The starting design is an 82-residue helical minibinder that lays its first two helices against its target, a DUF3299 domain-containing protein from Bacteroidota.

Target sequence: MKKSLFICLLWIVPSVFAQEQNFWQVLAQVGFENKKDKNGYDVEVPVFSKHLKTFQGKKVKLKGYIIPLEEIGGQGKFMLSSLPFNLCYFCGAAGPETVVEVEAVEKIKFTTKQIVMEGILILNDKDPNHHLYILKSATLI

Starting binder sequence: MRELQEEIMRLLQEMMMRMLMFPMRYREQRRRMMIELLHAAGQLGRLRRRGPRYRGEMRRLMREMIRLIREMIRLVEEEAAA

Modelled complex:
Amino acid sequence: MKKSLFICLLWIVPSVFAQEQNFWQVLAQVGFENKKDKNGYDVEVPVFSKHLKTFQGKKVKLKGYIIPLEEIGGQGKFMLSSLPFNLCYFCGAAGPETVVEVEAVEKIKFTTKQIVMEGILILNDKDPNHHLYILKSATLI
Amino acid sequence: MRELQEEIMRLLQEMMMRMLMFPMRYREQRRRMMIELLHAAGQLGRLRRRGPRYRGEMRRLMREMIRLIREMIRLVEEEAAA
């Protein structure tokens, strides 16, 4: 009787903390599929998991770093990353799943510290001019 | 392969320094090129995980990343000269 109670408590506690802490782990549930275009060239198309798709159009929170290579805050459009930006970032150490394109309701001042943005998640597998993750109508929390 | 990686790192450092020193007006163009660079970096990582038979494609992609970074540096320089 006591051993069964202990096992249930251990199982519940880790799961709750893992889900609460990091929505980036949900965004990591993406694969890439090679398709041929009409000219026979390979094109990579994102394939979002069933779980990730349940968040399409939902309000989510992401804690991350502003990527400093984009000019600070035109009309509140910038990119947010789960990783601190470093020079190896573009050498294949990270992937597109570690970045969201943010469309904030107002300008966000640049900072090197992590920020929390809340907005509407859009999954993009069709428009090549935009990132595969977009956080629309986003606000700083 | 190491040579191309080192060139990418050197160019990224140069791009970062120039962007910090010279504010840019072409934000939309720079953002689009950044998105292209991110997708190329992701493709590079995926090809690396598939193994050595994809080295040719990796080199081509790394050269394209170098071209993109150089173009971003050129845009900063053009804006600074105006």
């Amino acid at each position: 009787m006591k051993k069964s109670l202990f096992i249930c408590l251990l199982w519940i506690v880790p799961s709750v903390f893992a889900q609460e802490q990091n929505f980036w782990q949900v965004l990591a549930q993406v694969g890439f599929e090679n398709k041929k275009d009409k000219n026979g060239y390979d094109v990579e198309v994102p394939v979002f998991s069933k779980h990730l798709k349940t968040f399409q159009g939902k309000k989510v929170k992401l804690k991350g770093y502003i990527i400093p290579l984009e000019e600070i805050g035109g009309q509140g459009k910038f990119m947010l990353s789960s990783l601190p930006f470093n020079l190896c970032y573009f050498c294949g150490a990270a992937g597109p799943e570690t970045v969201v394109e943010v469309e904030a309701v107002e300008k966000i001042k640049f900072t090197t510290k992590q920020i929390v943005m809340e907005g509407i998640l859009i999954l993009n597998d069709k428009d090549p001019n935009h990132h595969l993750y977009i956080l629309k109508s986003a606000t700083l929390i | 392969m190491r040579e191309l990686q080192e060139e990418i790192m050197r160019l990224l450092q140069e791009m970062m320094m120039r962007m910090l020193m010279f504010p840019m007006r072409y934000r939309e163009q720079r953002r689009r090129m950044m998105i292209e660079l991110l997708h190329a970096a992701g493709q590079l990582g995926r090809l690396r995980r598939r193994g050595p038979r994809y080295r040719g494609e990796m080199r081509r992609l790394m050269r394209e990343m170098i071209r993109l970074i150089r173009e971003m540096i050129r845009l900063v320089e053009e804006e600074a000269a105006a």

The binder's L12, M34, L37, L38 and A41 gather around F90 in a target loop, while its R27, R31 and R46 form salt bridges with target glutamates. All structures and binding outcomes here are computed predictions, not assay results. Each round makes one change to the reference, the best design so far.

Is R31N beneficial, detrimental or neutral?

Prediction: Strongly detrimental. In the binder's second helix, R31 pairs with target E70 and E101. Asparagine is shorter and uncharged, and the variant cannot be placed reliably on the target, perhaps because it lacks those salt bridges. The starting design remains the reference.

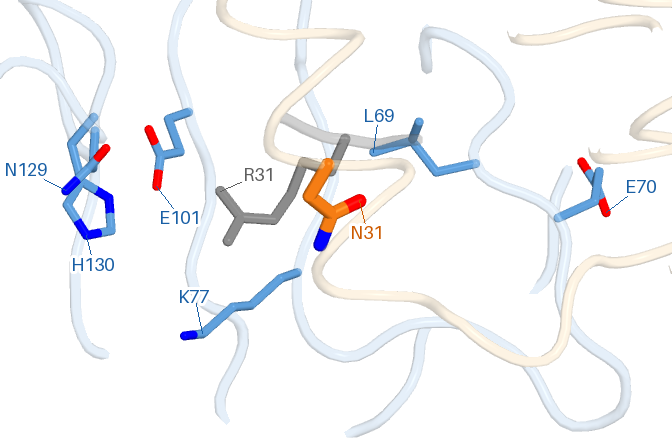
R31N near target E70, E101 and H130, with the old side chain in gray, the new one in orange and target residues in blue. These views use one predicted model apiece and draw its polar contacts as dashes; the text counts only contacts that most of the models share.

Does G45Y hurt binding?

Prediction: No, it helps greatly. Glycine at this second-helix position has no lasting contact, whereas tyrosine lies against target G92, A93, A94 and G95. Such small residues leave the backbone accessible, which probably suits a flat ring. The binder also shifts: its M16 reaches target P68, and its R31 loses the bridge to target E70. G45Y joins the reference.

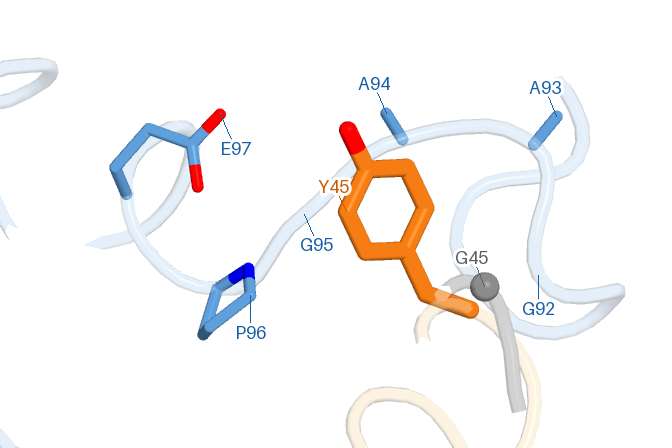
G45Y beside the target stretch from G92 to E97.

How would you describe the impact of R30V on binding?

Prediction: Negligible, most likely. R30, in the binder's second helix, hydrogen-bonds to the backbone of target L69, while valine finds no regular partner. Binder R27 gains a salt bridge with target E71, which may offset the loss. The reference keeps R30.

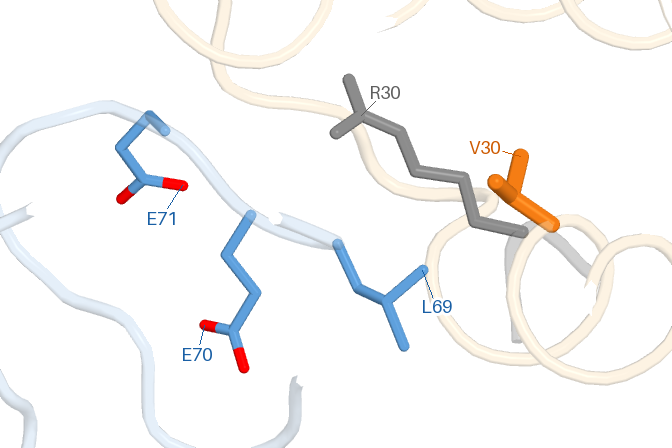
R30V with target L69, E70 and E71.

Is I8M expected to strengthen or weaken binding?

Prediction: Neither; binding stays about the same. This first-helix position touches target F90 as isoleucine and target C91 as methionine, apparently an even trade of nonpolar contacts. The change is not kept.

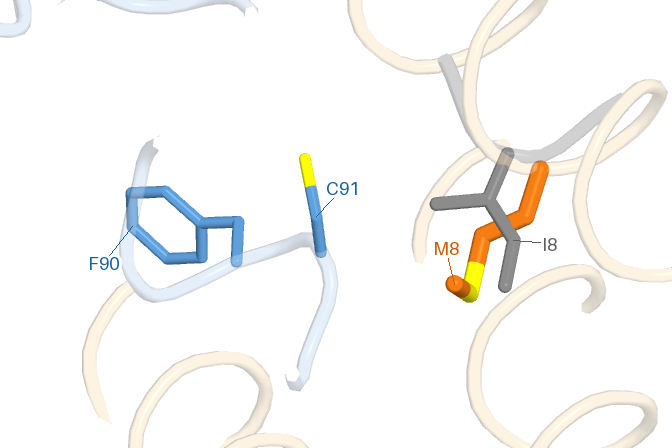
I8M with target F90 and C91.

Which label fits I35R: beneficial, detrimental or neutral?

Prediction: Detrimental, by a wide margin. From the second helix, binder I35 nestles against target M79, N129, H130 and H131. With arginine, no dependable binding arrangement emerges. A long, charged side chain probably fits poorly where a compact, nonpolar one sits. I35 stays.

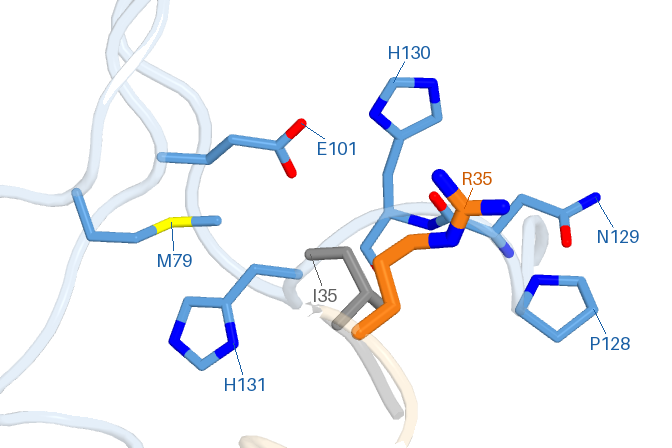
I35R, laid onto the earlier design's pose, near target M79, N129, H130 and H131.

Does L37I hurt binding?

Prediction: No, it helps. Both side chains rest on target F90 from the second helix, and binder R31 adds a contact with target L69. Isoleucine's branching may fit the site better, though the contacts do not clearly explain the gain. L37I is carried forward alongside G45Y.

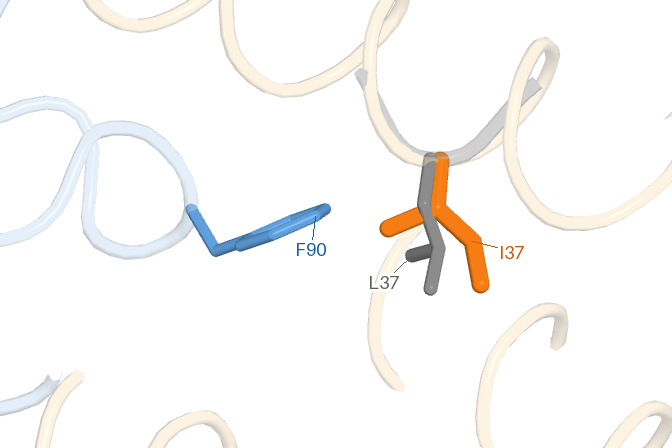
L37I beside target F90.

What impact does R31E have on binding?

Prediction: Negative, most likely. In the current reference, binder R31 bridges to target E101, touches target L69 and H130, and hydrogen-bonds to that histidine and the backbone of target N129. Glutamate exchanges this network for a salt bridge with target K77, which seems too little compensation. As with asparagine, arginine's reach and positive charge are missing. R31 stays.

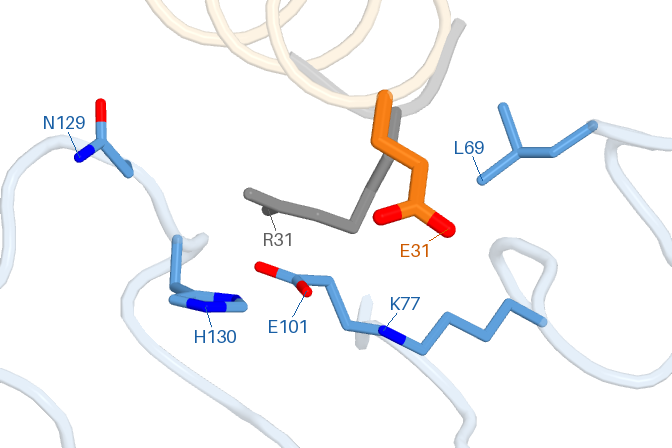
R31E among target L69, K77, E101, N129 and H130.

Should L20Y strengthen or weaken binding?

Prediction: Weaken it severely. At this first-helix position, tyrosine touches target P68, I72 and F110 just as leucine does, but the backbone hydrogen bond to target I72 disappears. So do the bonds from binder M24 to target E71 and binder R30 to target L69. The larger ring may push this target loop out of alignment. The reference keeps L20.

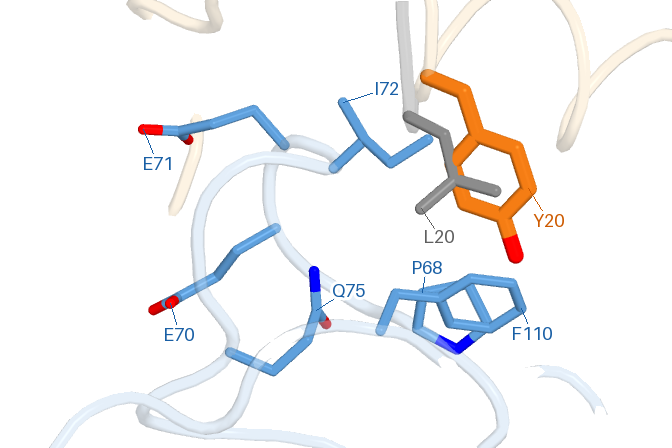
L20Y with target P68, E71, I72 and F110.

Would you call M16G beneficial, detrimental or neutral?

Prediction: Highly detrimental. Binder M16 reaches from the first helix to target P68 and F85, whereas glycine only grazes the latter. Hydrogen bonds to target L69, E71 and I72 also vanish. Glycine probably leaves a hollow and may make the helix less stable. The change is dropped.

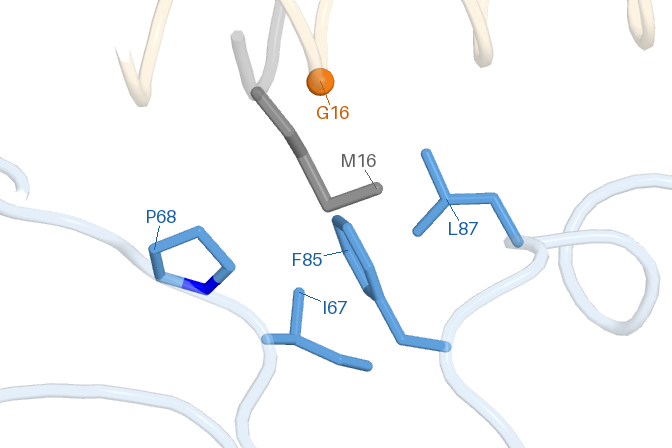
M16G with target I67, P68, F85 and L87.

Does M9F hurt binding?

Prediction: No, binding is essentially unchanged. Methionine in the first helix lies against target F85 and C91, and phenylalanine meets target N86 instead. The site appears to accept either large nonpolar side chain. The reference is unchanged.

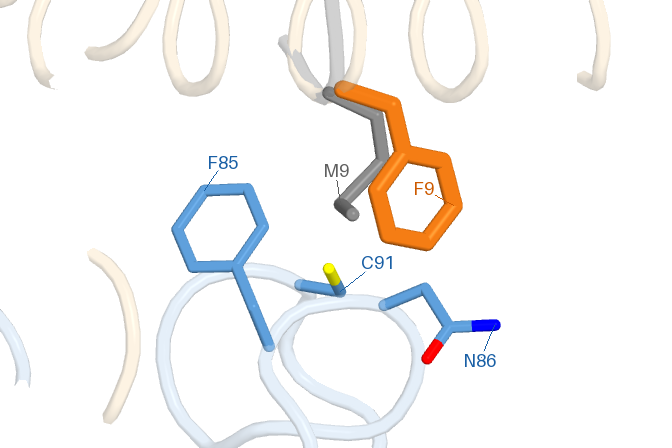
M9F near target F85, N86 and C91.

How does L38Y affect binding?

Prediction: Negatively, most likely. Binder L38, in the second helix, sits against target M79, Y89 and F90, with a backbone hydrogen bond to Y89. Tyrosine also reaches target I67 and V99, but loses that bond, and binder L20 lets go of target I72. The extra bulk may unsettle the wider interface. L38 stays.

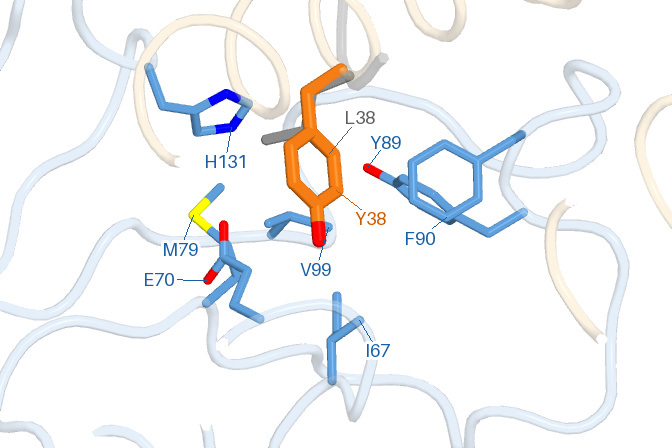
L38Y among target I67, M79, Y89, F90 and V99.

Is A41G expected to strengthen or weaken binding?

Prediction: Weaken it. Binder A41 tucks against target Y89 and F90, while glycine only brushes them and target G92. Binder M34 also loses touch with target M79. The methyl group probably fills a small space and steadies the second helix. The reference keeps alanine.

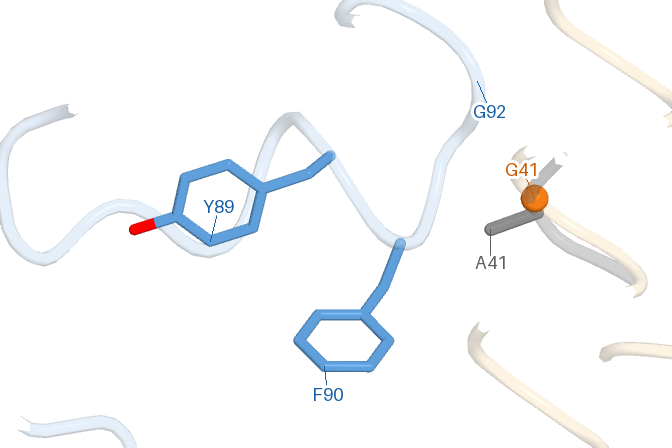
A41G beside target Y89, F90 and G92.

Is M16F beneficial, detrimental or neutral?

Prediction: Neutral. Phenylalanine keeps methionine's contacts with target P68 and F85 and adds target I67 and F90. Taken with the glycine round, this suggests that the position needs nonpolar bulk and that methionine already supplies enough. M16 stays in the reference.

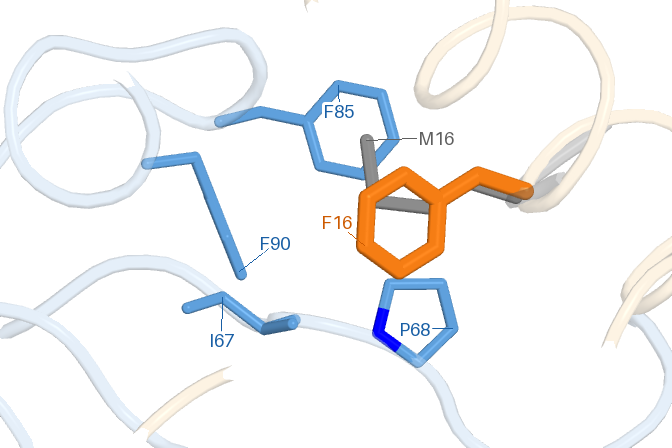
M16F among target I67, P68, F85 and F90.

Does L38F hurt binding?

Prediction: Yes, it hurts. Phenylalanine retains leucine's contacts, including the backbone hydrogen bond to target Y89, and adds target I67 and V99. However, binder R31 parts from target L69, and binder M34 from target M79. Both aromatic replacements fare worse, with or without that bond, so crowding is the likelier shared cause. The change is set aside.

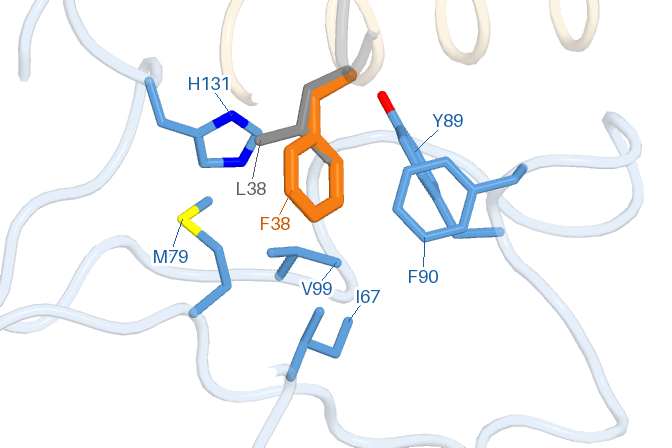
L38F with target I67, M79, Y89, F90 and V99.

How would you describe the impact of L38R?

Prediction: Very negative, most likely. Leucine occupies a largely nonpolar site formed by target M79, Y89 and F90, and the arginine variant settles into no trustworthy position. It presumably adds the cost of burying a charge to that of excess size. The reference again keeps L38.

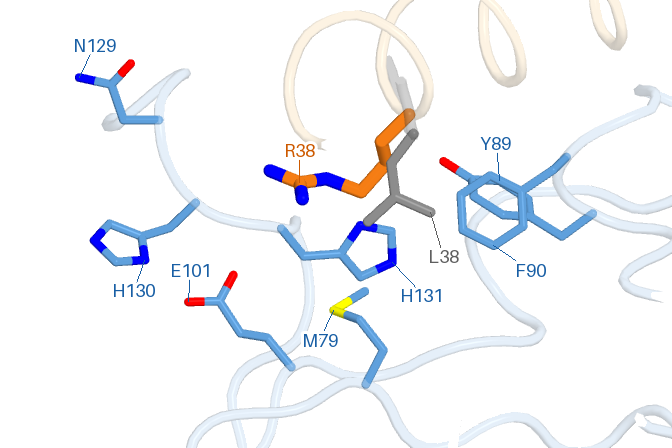
L38R near target M79, Y89, F90 and E101.

Should F22T strengthen or weaken binding?

Prediction: Strengthen it. In the loop between the binder's first two helices, either residue makes only glancing contact with target E71, so the contacts do not explain the gain. A small polar side chain may simply suit the loop better. F22T joins the reference.

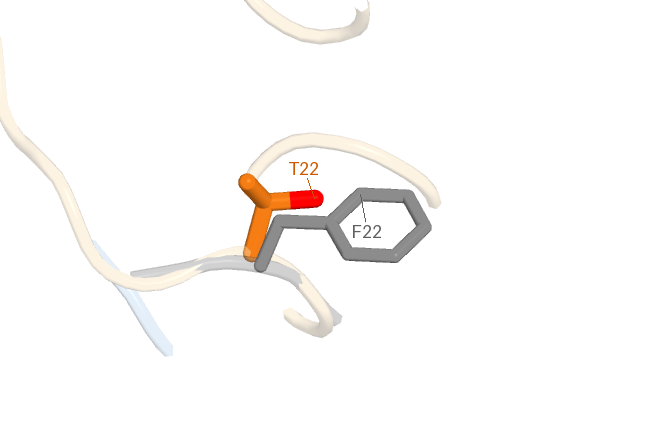
F22T, with no target residue close enough to be drawn.

Which label fits I35T: beneficial, detrimental or neutral?

Prediction: Strongly detrimental. Threonine keeps isoleucine's contact with target N129 but loses target M79, H130 and H131. It is similarly branched, yet smaller and more polar. Together with the arginine round, this points to a need for a well-fitted nonpolar side chain. I35 stays.

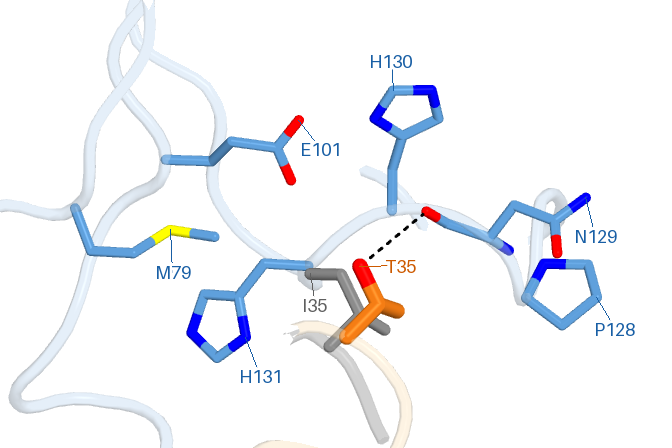
I35T with target M79, N129, H130 and H131.

The best design overall is F22T/L37I/G45Y, which is predicted to bind far better than the starting design and has a confidently modelled interface.

Its sequence: MRELQEEIMRLLQEMMMRMLMTPMRYREQRRRMMIEILHAAGQLYRLRRRGPRYRGEMRRLMREMIRLIREMIRLVEEEAAA

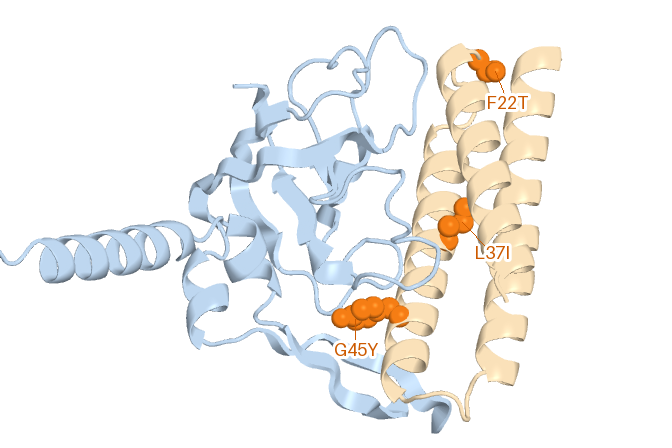
The whole final complex, with the target in pale blue, the binder in pale orange and the side chains of F22T/L37I/G45Y as orange spheres.

What does this target want from a binder?

The predictions favor a close nonpolar fit around target M79, Y89 and F90, supplied by isoleucine at binder positions 35 and 37, leucine at 38 and alanine at 41. In the first helix, they favor methionine or phenylalanine at 16 against target P68 and F85, and leucine at 20 beside target I72. They also favor arginine at binder position 31, reaching target E101, N129 and H130, and tyrosine at 45, lying along target G92 to G95. Threonine is preferred to phenylalanine at binder position 22, for unclear reasons, while positions 8, 9 and 30 tolerate the changes tried.

On the binder, the predictions argue against glycine at 16 or 41, tyrosine at 20, asparagine or glutamate at 31, arginine or threonine at 35, and aromatic rings or arginine at 38. A larger side chain that touches more of the target does not necessarily improve predicted binding, especially when other contacts are lost along the way.